A tryptophan in a loop, flanked by two glycines, is the most distinctive residue of this site on an Imm50 family immunity protein from Streptomyces. Near it lie a patch of nonpolar side chains and a strand whose backbone is open to hydrogen bonding.

The target sequence is: MNGSDWASILGESRFLGELYAGGSPAPEQCELFYVHLDERGDSATLGFETRVLPAAPRPEWREKPYNRFEFYVLLGGLTGFVADGWGSSEAASFDVSVVSDKEIAVRLGSGQGGMRFRASSIRVARTRVYLAAQAP

The starting design, a 68-residue minibinder, is: MREEVERIFEAALKALREKKDPGWIEFNKDKRILTYGYYRDGKEIIVEVDFDENGRIVDVKKRVEPAR

Here is the predicted structure of the unmutated complex.
């Protein structure tokens, strides 16, 4: 399942839009590899990696070979948290929808399991490229 | 990910939902590390779980630090 507002959010110029010439990698092209949840800060950080490389990479990235792009989605003001277990690590299990100007609905996981919550803020941070060993 | 790591993650997540002992969870699939912490009696209890590529637990370390 694809996130319904993934492309419109991550494709913003202040997020991934400049790196991907006005777009973003598709949700099914991204692997969720990092999760951090902090109750005291009412926050979540989700780390994604993808083999779909930026079309407009930063100049400093061209100095070394790379085959992966990594970015983090930072969610703040978490409410309505529901969890039934941890499911798939793929971004295809990640669904994000704009509910209103200040409320984003987030779902992680597959089938009936996973995590759901609302967030009042979202941003992309800590972008980088790196060289990983190719898997078959 | 495999059953043991998933069970530990779910237990930590449940504790966060109940809000009895505020805490945090950090999972990194590439490093194969699951860490969680909680606060009790002015202390931060931190548990680090290492697992292999098949999701089996290969090490568990616990430490106690002063709460922040």
């Amino acid at each position: 399942m694809n996130g319904s507002d993934w492309a419109s959010i991550l494709g913003e110029s202040r997020f991934l839009g400049e790196l991907y010439a006005g777009g973003s990698p598709a949700p099914e092209q991204c692997e969720l590899f990092y999760v951090h949840l902090d109750e005291r800060g009412d926050s979540a950080t989700l780390g994604f990696e993808t083999r779909v490389l930026p079309a407009a990479p930063r100049p400093e990235w061209r100095e070394k070979p790379y085959n992966r792009f990594e970015f983090y989605v930072l969610l703040g003001g978490l409410t309505g948290f529901v969890a039934d277990g941890w499911g798939s690590s793929e971004a295809a299990s990640f669904d994000v929808s704009v509910v209103s100007d200040k409320e984003i609905a987030v779902r992680l996981g597959s089938g009936q399991g996973g995590m759901r919550f609302r967030a009042s803020s979202i941003r992309v941070a800590r972008t980088r490229v790196y060289l990983a060993a190719q898997a078959p | 990910m495999r059953e043991e790591v998933e069970r530990i993650f779910e237990a930590a997540l449940k504790a966060l939902r109940e809000k009895k002992d505020p805490g945090w969870i950090e999972f990194n699939k590439d490093k194969r590390i699951l860490t969680y912490g909680y606060y009790r009696d002015g202390k931060e209890i931190i548990v680090e779980v290492d697992f292999d590529e098949n999701g089996r637990i290969v090490d568990v370390k616990k430490r106690v630090e002063p709460a922040r």

The binder's first strand and the loop after it pair with the target backbone from F33 to E39, while its first helix lies across target F81, A83, G85, M115 and that tryptophan, W86. All structures and binding changes here are computed predictions, not measurements. Each design makes two edits to the running best binder, and only those that improve on it are carried forward.

## Design 1: W24Y and I25W

In the binder's first strand, W24 rests on target D38 and I25 pairs with the backbone of target L37. Against the target, the variant is predicted to perform far worse than the running best. Y24 still meets D38, and W25 adds packing against target V35, L37 and M115, while binder D30 leaves target F33. The bulky W25 may disturb the fit, though the contacts alone do not explain so large a loss.

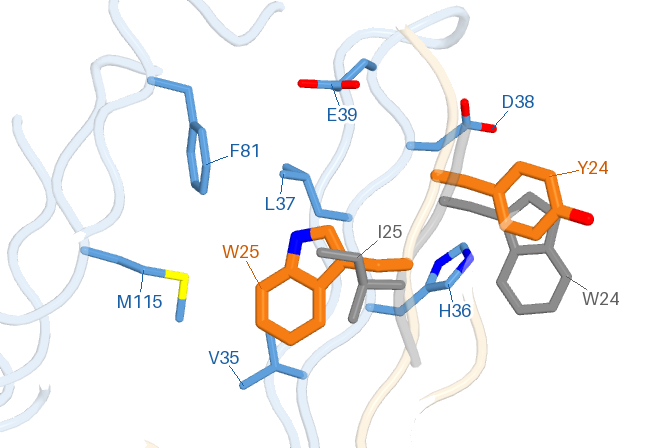
W24Y and I25W near target V35, L37, D38 and M115, with old side chains gray, new ones orange and target residues blue. In every panel, a dashed line is a polar contact in that particular model; the text follows the consensus of the predictions, so the two can differ.

## Design 2: L16M and I25S

Helix residue L16 lies against target L37 and E39, and I25 shares a backbone hydrogen bond with L37. The way I read the prediction, this pair is a large loss for binding. The variant cannot be placed reliably on the target, so its contacts are unknown. Serine may remove nonpolar bulk that steadies the binder's strand.

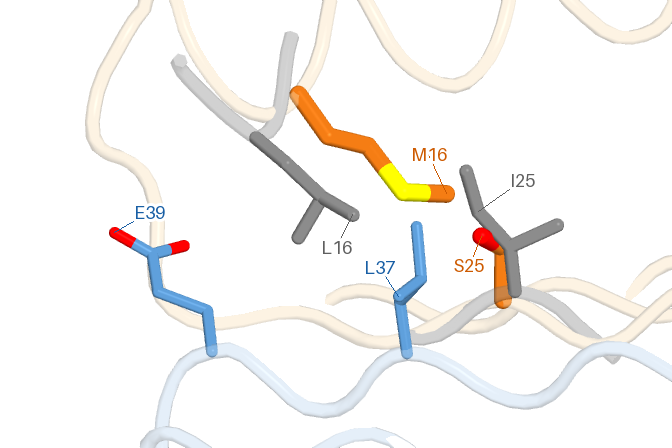
L16M and I25S near target L37 and E39, with the variant laid onto the earlier pose.

## Design 3: E6A and L13A

On the helix, E6 grazes target W86, and L13 sits among target F81, A83 and M115. Predicted binding by the variant trails far behind that of the running best. A6 only brushes target W86 and G87, and A13 scarcely reaches A83. Alanine is probably too short to cover the nonpolar patch, although E6A may share the cost.

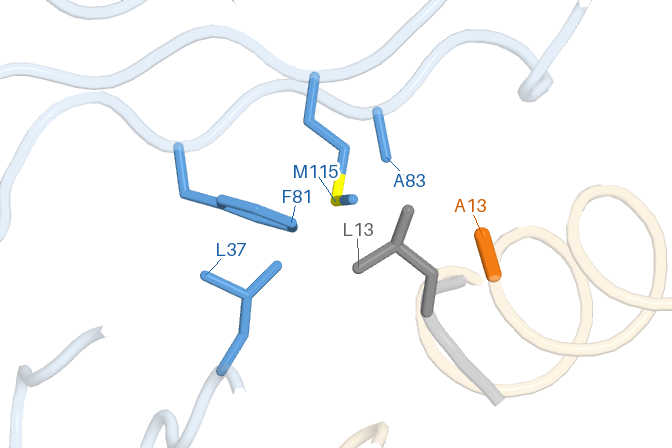
L13A beside target L37, F81, A83 and M115.

## Design 4: L16N and G23H

Binder L16 touches target L37 and E39, and G23, in the first strand, hydrogen-bonds to E39. The variant is modelled as a far worse binder than the running best. The pose shifts, and H23 retains the backbone pairing, but N16 finds no lasting contact. A polar amide seems a poor substitute for leucine beside target L37.

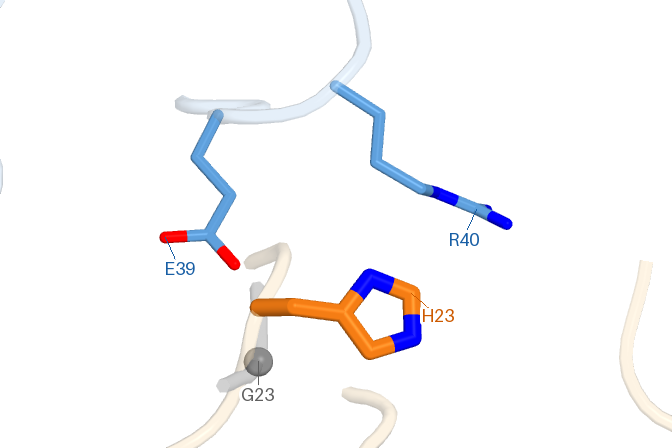
G23H near target E39 and R40, with the old binder laid onto the new pose.

## Design 5: I25L and E26V

Binder I25 pairs with target L37, while its strand neighbour E26 lies on target Y34 and H36, hydrogen-bonding to the tyrosine. Against the target, the variant is expected to perform worse than the running best. L25 adds side-chain contact with L37, and V26 still touches both rings. Valine's side chain cannot hydrogen-bond, which may outweigh the added packing.

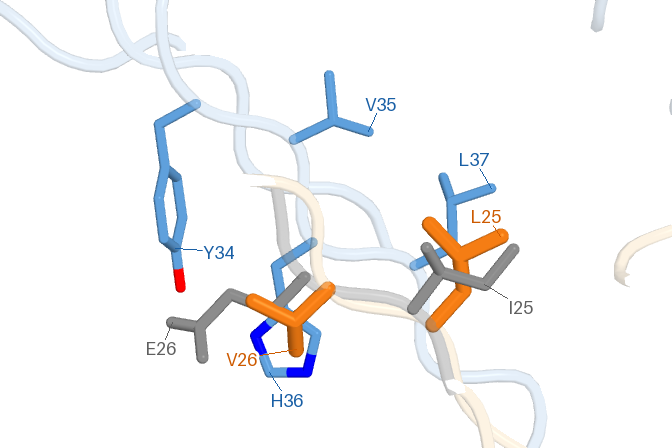
I25L and E26V along target Y34, V35, H36 and L37.

## Design 6: E26L and Y39W

Binder E26 again starts on target Y34 and H36, and binder Y39, in the second strand, leans on target R40. As I see it, these edits are a large predicted loss for binding. Both new residues keep the same packing partners, but the hydrogen bond to Y34 disappears. Position 26 may need a polar group, though the tryptophan's effect cannot be separated.

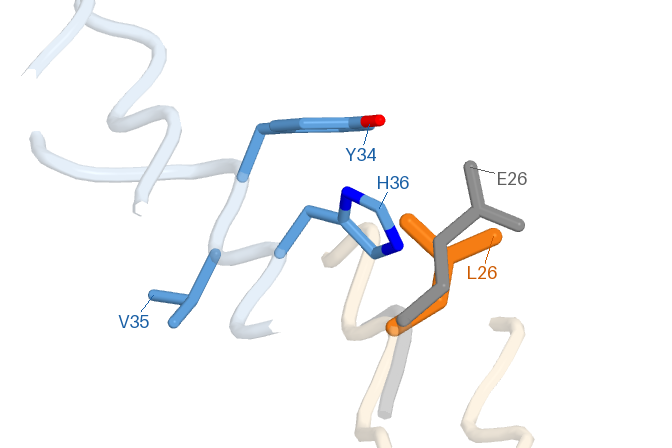
E26L beside target Y34, V35 and H36.

## Design 7: F9H and E10Y

In the helix, F9 meets target W86 and E10 meets target G85. Computed binding by the variant trails that of the running best. H9 stays on W86, and Y10 spreads over target D84, G85 and W86. The wider contact perhaps fails to compensate for a smaller, more polar ring at position 9.

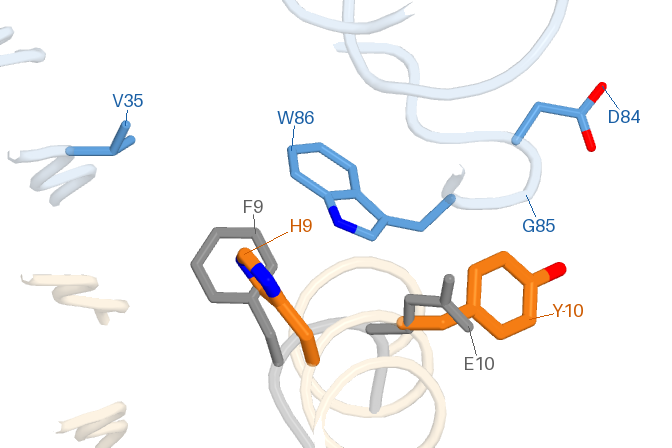
F9H and E10Y near target V35, D84, G85 and W86.

## Design 8: G23K and E26T

Binder G23 bonds through its backbone to target E39, and E26 contacts target Y34 and H36. The variant is predicted to be a better binder than the running best, and both edits are carried forward. K23 keeps the backbone pairing and reaches target R40, while T26 rests on Y34 and hydrogen-bonds to H36. Binder F9 also gains target V35. Threonine suits strands and keeps a polar group, and lysine is less flexible in its backbone than glycine, so either edit could help.

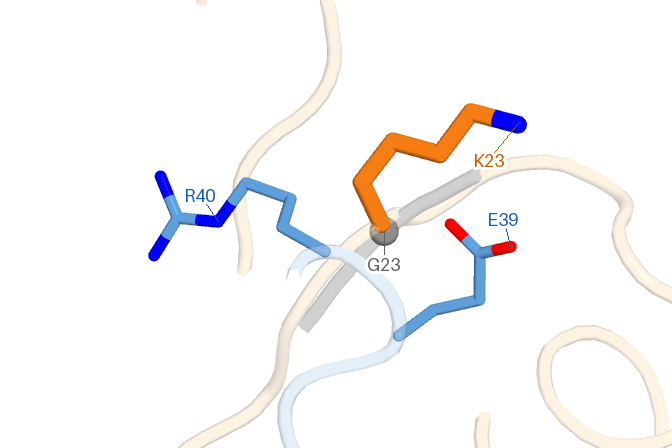
G23K beside target E39 and R40.

## Design 9: N28D and R40K

First-strand N28 touches target Y34, whereas the binder's own R40, in the second strand, has no persistent target contact. Against the target, the variant is computed to perform on par with the running best, and it is not retained. D28 still touches Y34 and K40 remains unengaged, so the interface appears to tolerate these similarly shaped replacements.

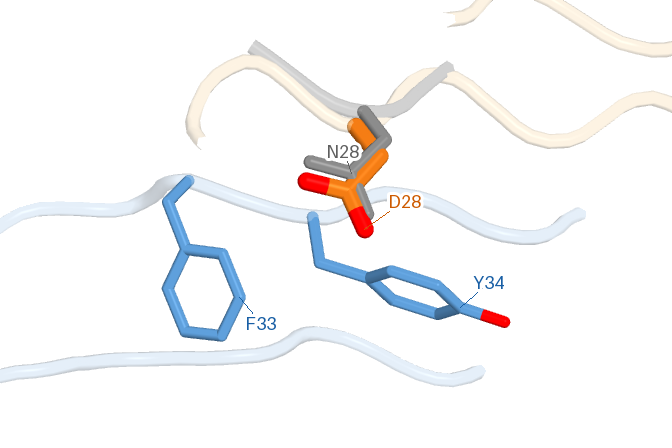
N28D beside target F33 and Y34.

## Design 10: K29T and D30H

In the loop after the first strand, K29 forms a salt bridge with target E31 and pairs with target F33. D30 lies on F33, close to the target's acidic E31 and E49. To my reading, the pair is a predicted gain for binding, and it becomes the running best. T29 gives up the salt bridge but adds a hydrogen bond to the F33 backbone. H30 hydrogen-bonds to E31 and nestles against E31, F33 and E49. Relief of charge repulsion plausibly contributes.

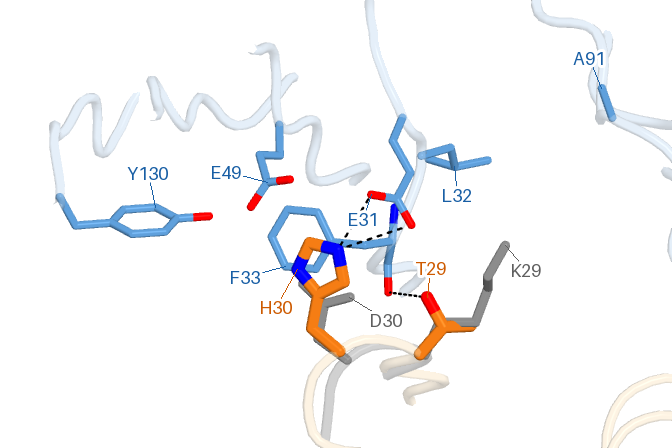
K29T and D30H near target E31, F33, E49 and Y130.

## Design 11: F9E and K20H

Binder F9 now contacts target V35 and W86, and loop residue K20 just skims target E39. Modelled binding by the variant falls short of that of the running best. E9 keeps only W86, H20 makes no stable contact, and binder L13 leaves target A83 and M115. A charge is probably unwelcome in the nonpolar surroundings of position 9.

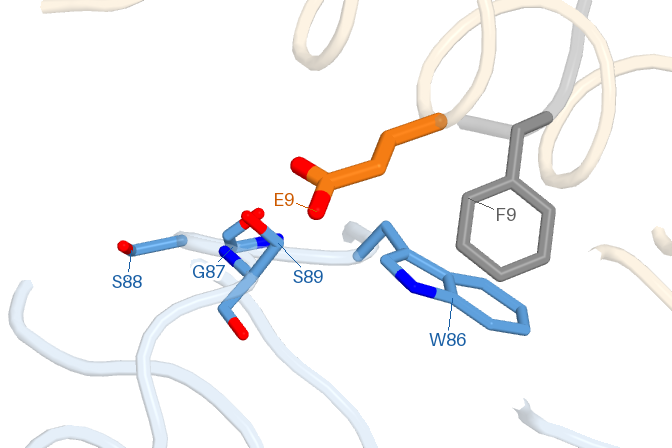
F9E near target W86, G87, S88 and S89, with the old binder laid onto the new pose.

## Design 12: L13A and Y39W

Binder L13 covers target A83, W86 and M115, and binder Y39 both touches and hydrogen-bonds to target R40. The variant is expected to be a far worse binder than the running best. A13 reaches only W86, W39 disengages, and binder L16 and R17 lose target L37 and F81, respectively. Poorer seating of the helix and the missing tyrosine hydroxyl may both matter.

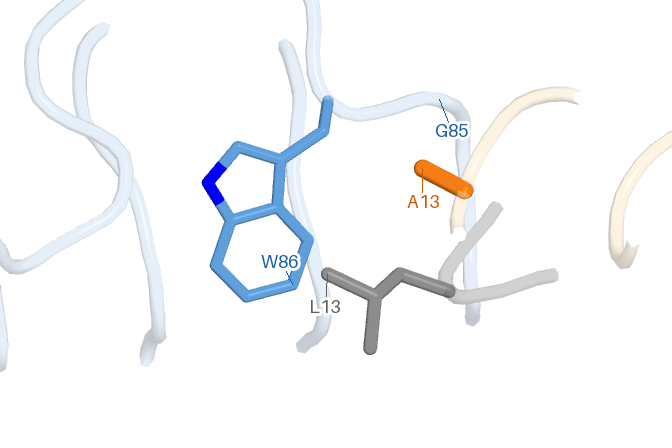
L13A near target G85 and W86, with the old binder laid onto the new pose.

## Design 13: F9Y and N28Y

Binder F9 sits against target V35 and W86, and N28 against target Y34. The variant is predicted to perform far worse against the target than the running best. Y28 keeps Y34, but Y9 moves to target M115, which binder L13 loses along with target A83. The added hydroxyl may redirect the ring and unsettle the helix packing.

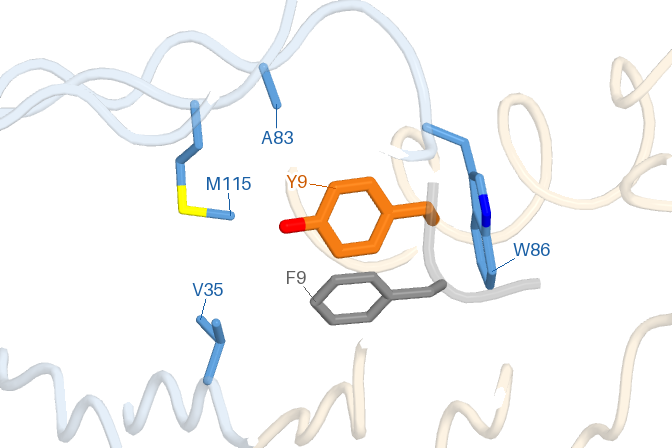
F9Y among target V35, A83, W86 and M115.

## Design 14: F9I and T26Y

Binder F9 touches target V35 and W86, while T26 touches target Y34 and hydrogen-bonds to H36. The way I see it, this is a large computed loss for binding. The pose shifts, I9 loses V35, and Y26 lies on Y34 and H36 without the hydrogen bond. Isoleucine may lack the ring's reach, and tyrosine probably holds its hydroxyl too far out.

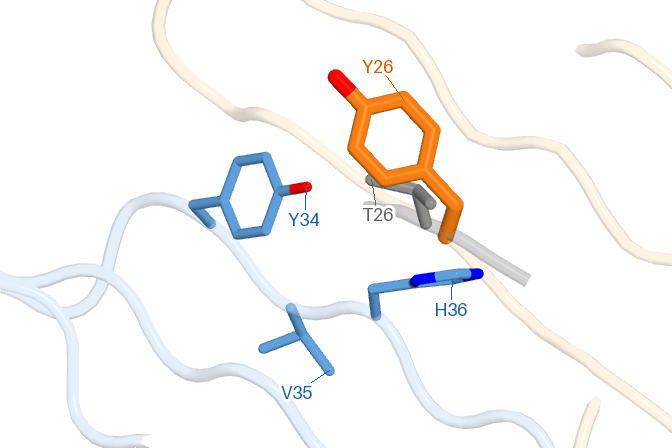
T26Y beside target Y34, V35 and H36.

## Design 15: E6T and K19R

Helix residue E6 rests on target G87, and loop residue K19 on target E39. Predicted binding by the variant trails that of the running best. T6 hydrogen-bonds to the backbone of target A92, but R19 holds no contact and binder H30 loses target E31. The new bond apparently does not repay the losses in these loops.

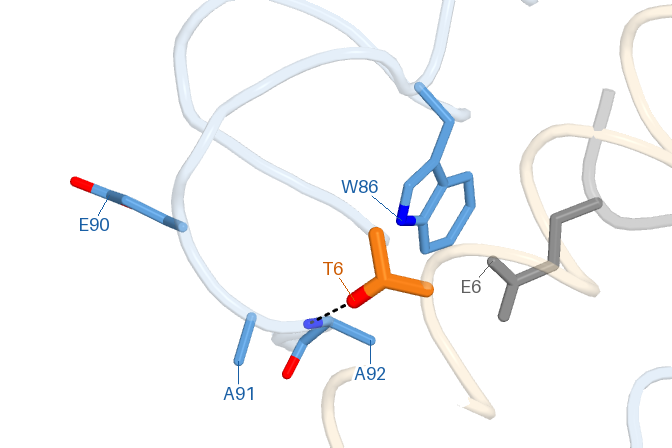
E6T near target W86, E90, A91 and A92, with the old binder laid onto the new pose.

## Design 16: E10L and L13I

Binder E10 meets target G85, and L13 meets target A83, W86 and M115. The variant is modelled as about as good a binder as the running best, which stays unchanged. L10 spans target A83 to G85, and I13 settles on target L37, F81 and A83. The patch seems to accept another aliphatic side chain of leucine's size.

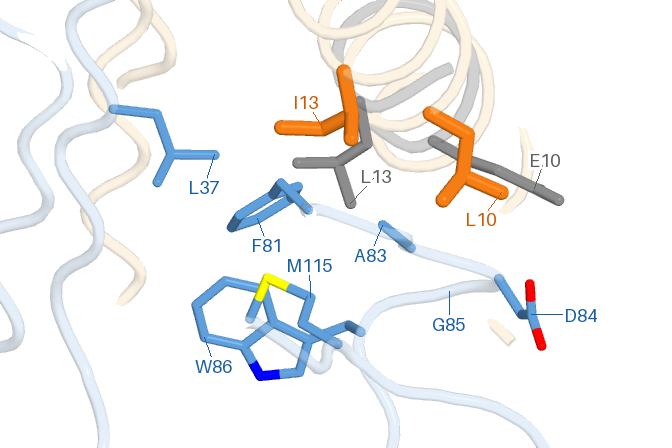
E10L and L13I near target L37, F81, A83, D84 and G85.

## Design 17: E10S and R17A

Binder E10 lies on target G85. Further along the helix, R17 touches target F81 and V82 and hydrogen-bonds to the F81 backbone. Against the target, the variant is predicted to perform better than the running best, and both edits are kept. S10 adds a hydrogen bond to the backbone of target W86, A17 retains F81, and binder L16 now reaches F81 too. Smaller side chains may let the helix sit closer, though neither edit is tested alone.

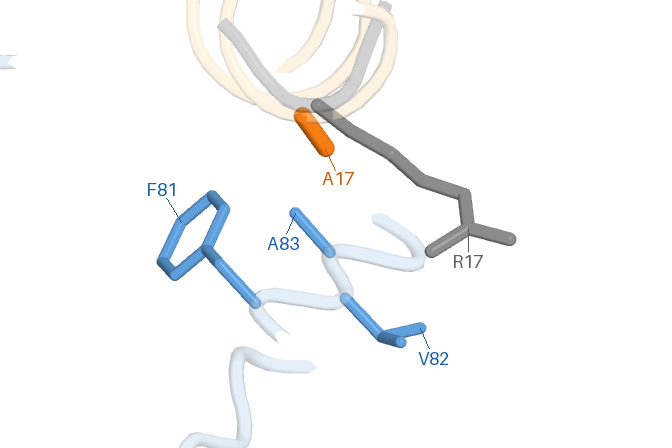
R17A beside target F81, V82 and A83.

## Design 18: E6Q and L13A

Binder E6 contacts target G87, and L13 contacts target W86 and M115. I read this pair as a large predicted loss for binding. Q6 moves to target S89 and A13 to target G85, while binder S10 and A17 lose their packing on G85 and F81. Binder L16 shifts onto target A83 and M115, suggesting that the helix rearranges around the gap left by leucine.

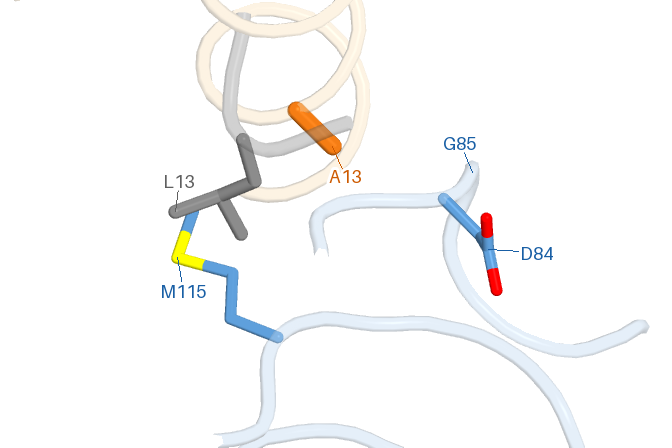
L13A near target D84, G85 and M115, with the old binder laid onto the new pose.

## What the target asks of a binder

The overall best is design 17, which carries E10S, R17A, G23K, E26T, K29T and D30H. It is predicted to bind far better than the start, and its interface is modelled with confidence.

Its sequence is: MREEVERIFSAALKALAEKKDPKWITFNTHKRILTYGYYRDGKEIIVEVDFDENGRIVDVKKRVEPAR

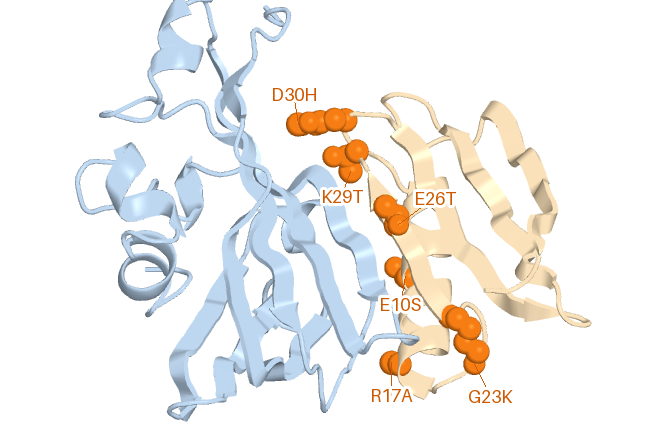
The final complex, with the target pale blue, the binder pale orange and side chains that differ from the start as orange spheres.

Because the edits come in pairs, preferences at single positions remain inferences. The predictions favor backbone pairing from binder positions 23, 25, 27 and 29 to target E39, L37, V35 and F33. Along this stretch they favor isoleucine at 25, a small hydrogen-bonding threonine at 26, and threonine with histidine at 29 and 30, beside the target's acidic E31 and E49. In the final model, binder K23 also forms a salt bridge with target E39, and binder Y39 hydrogen-bonds to target R40.

On the helix, the predictions favor phenylalanine at 9 against target V35 and W86, a leucine-sized nonpolar residue at 13, leucine at 16, and the small serine and alanine together at 10 and 17. They disfavor designs that shrink position 13 to alanine, replace F9, L16 or I25, put tryptophan at 39, give up the side-chain hydrogen bond at 26, or leave an acid at 30 facing the target's glutamates.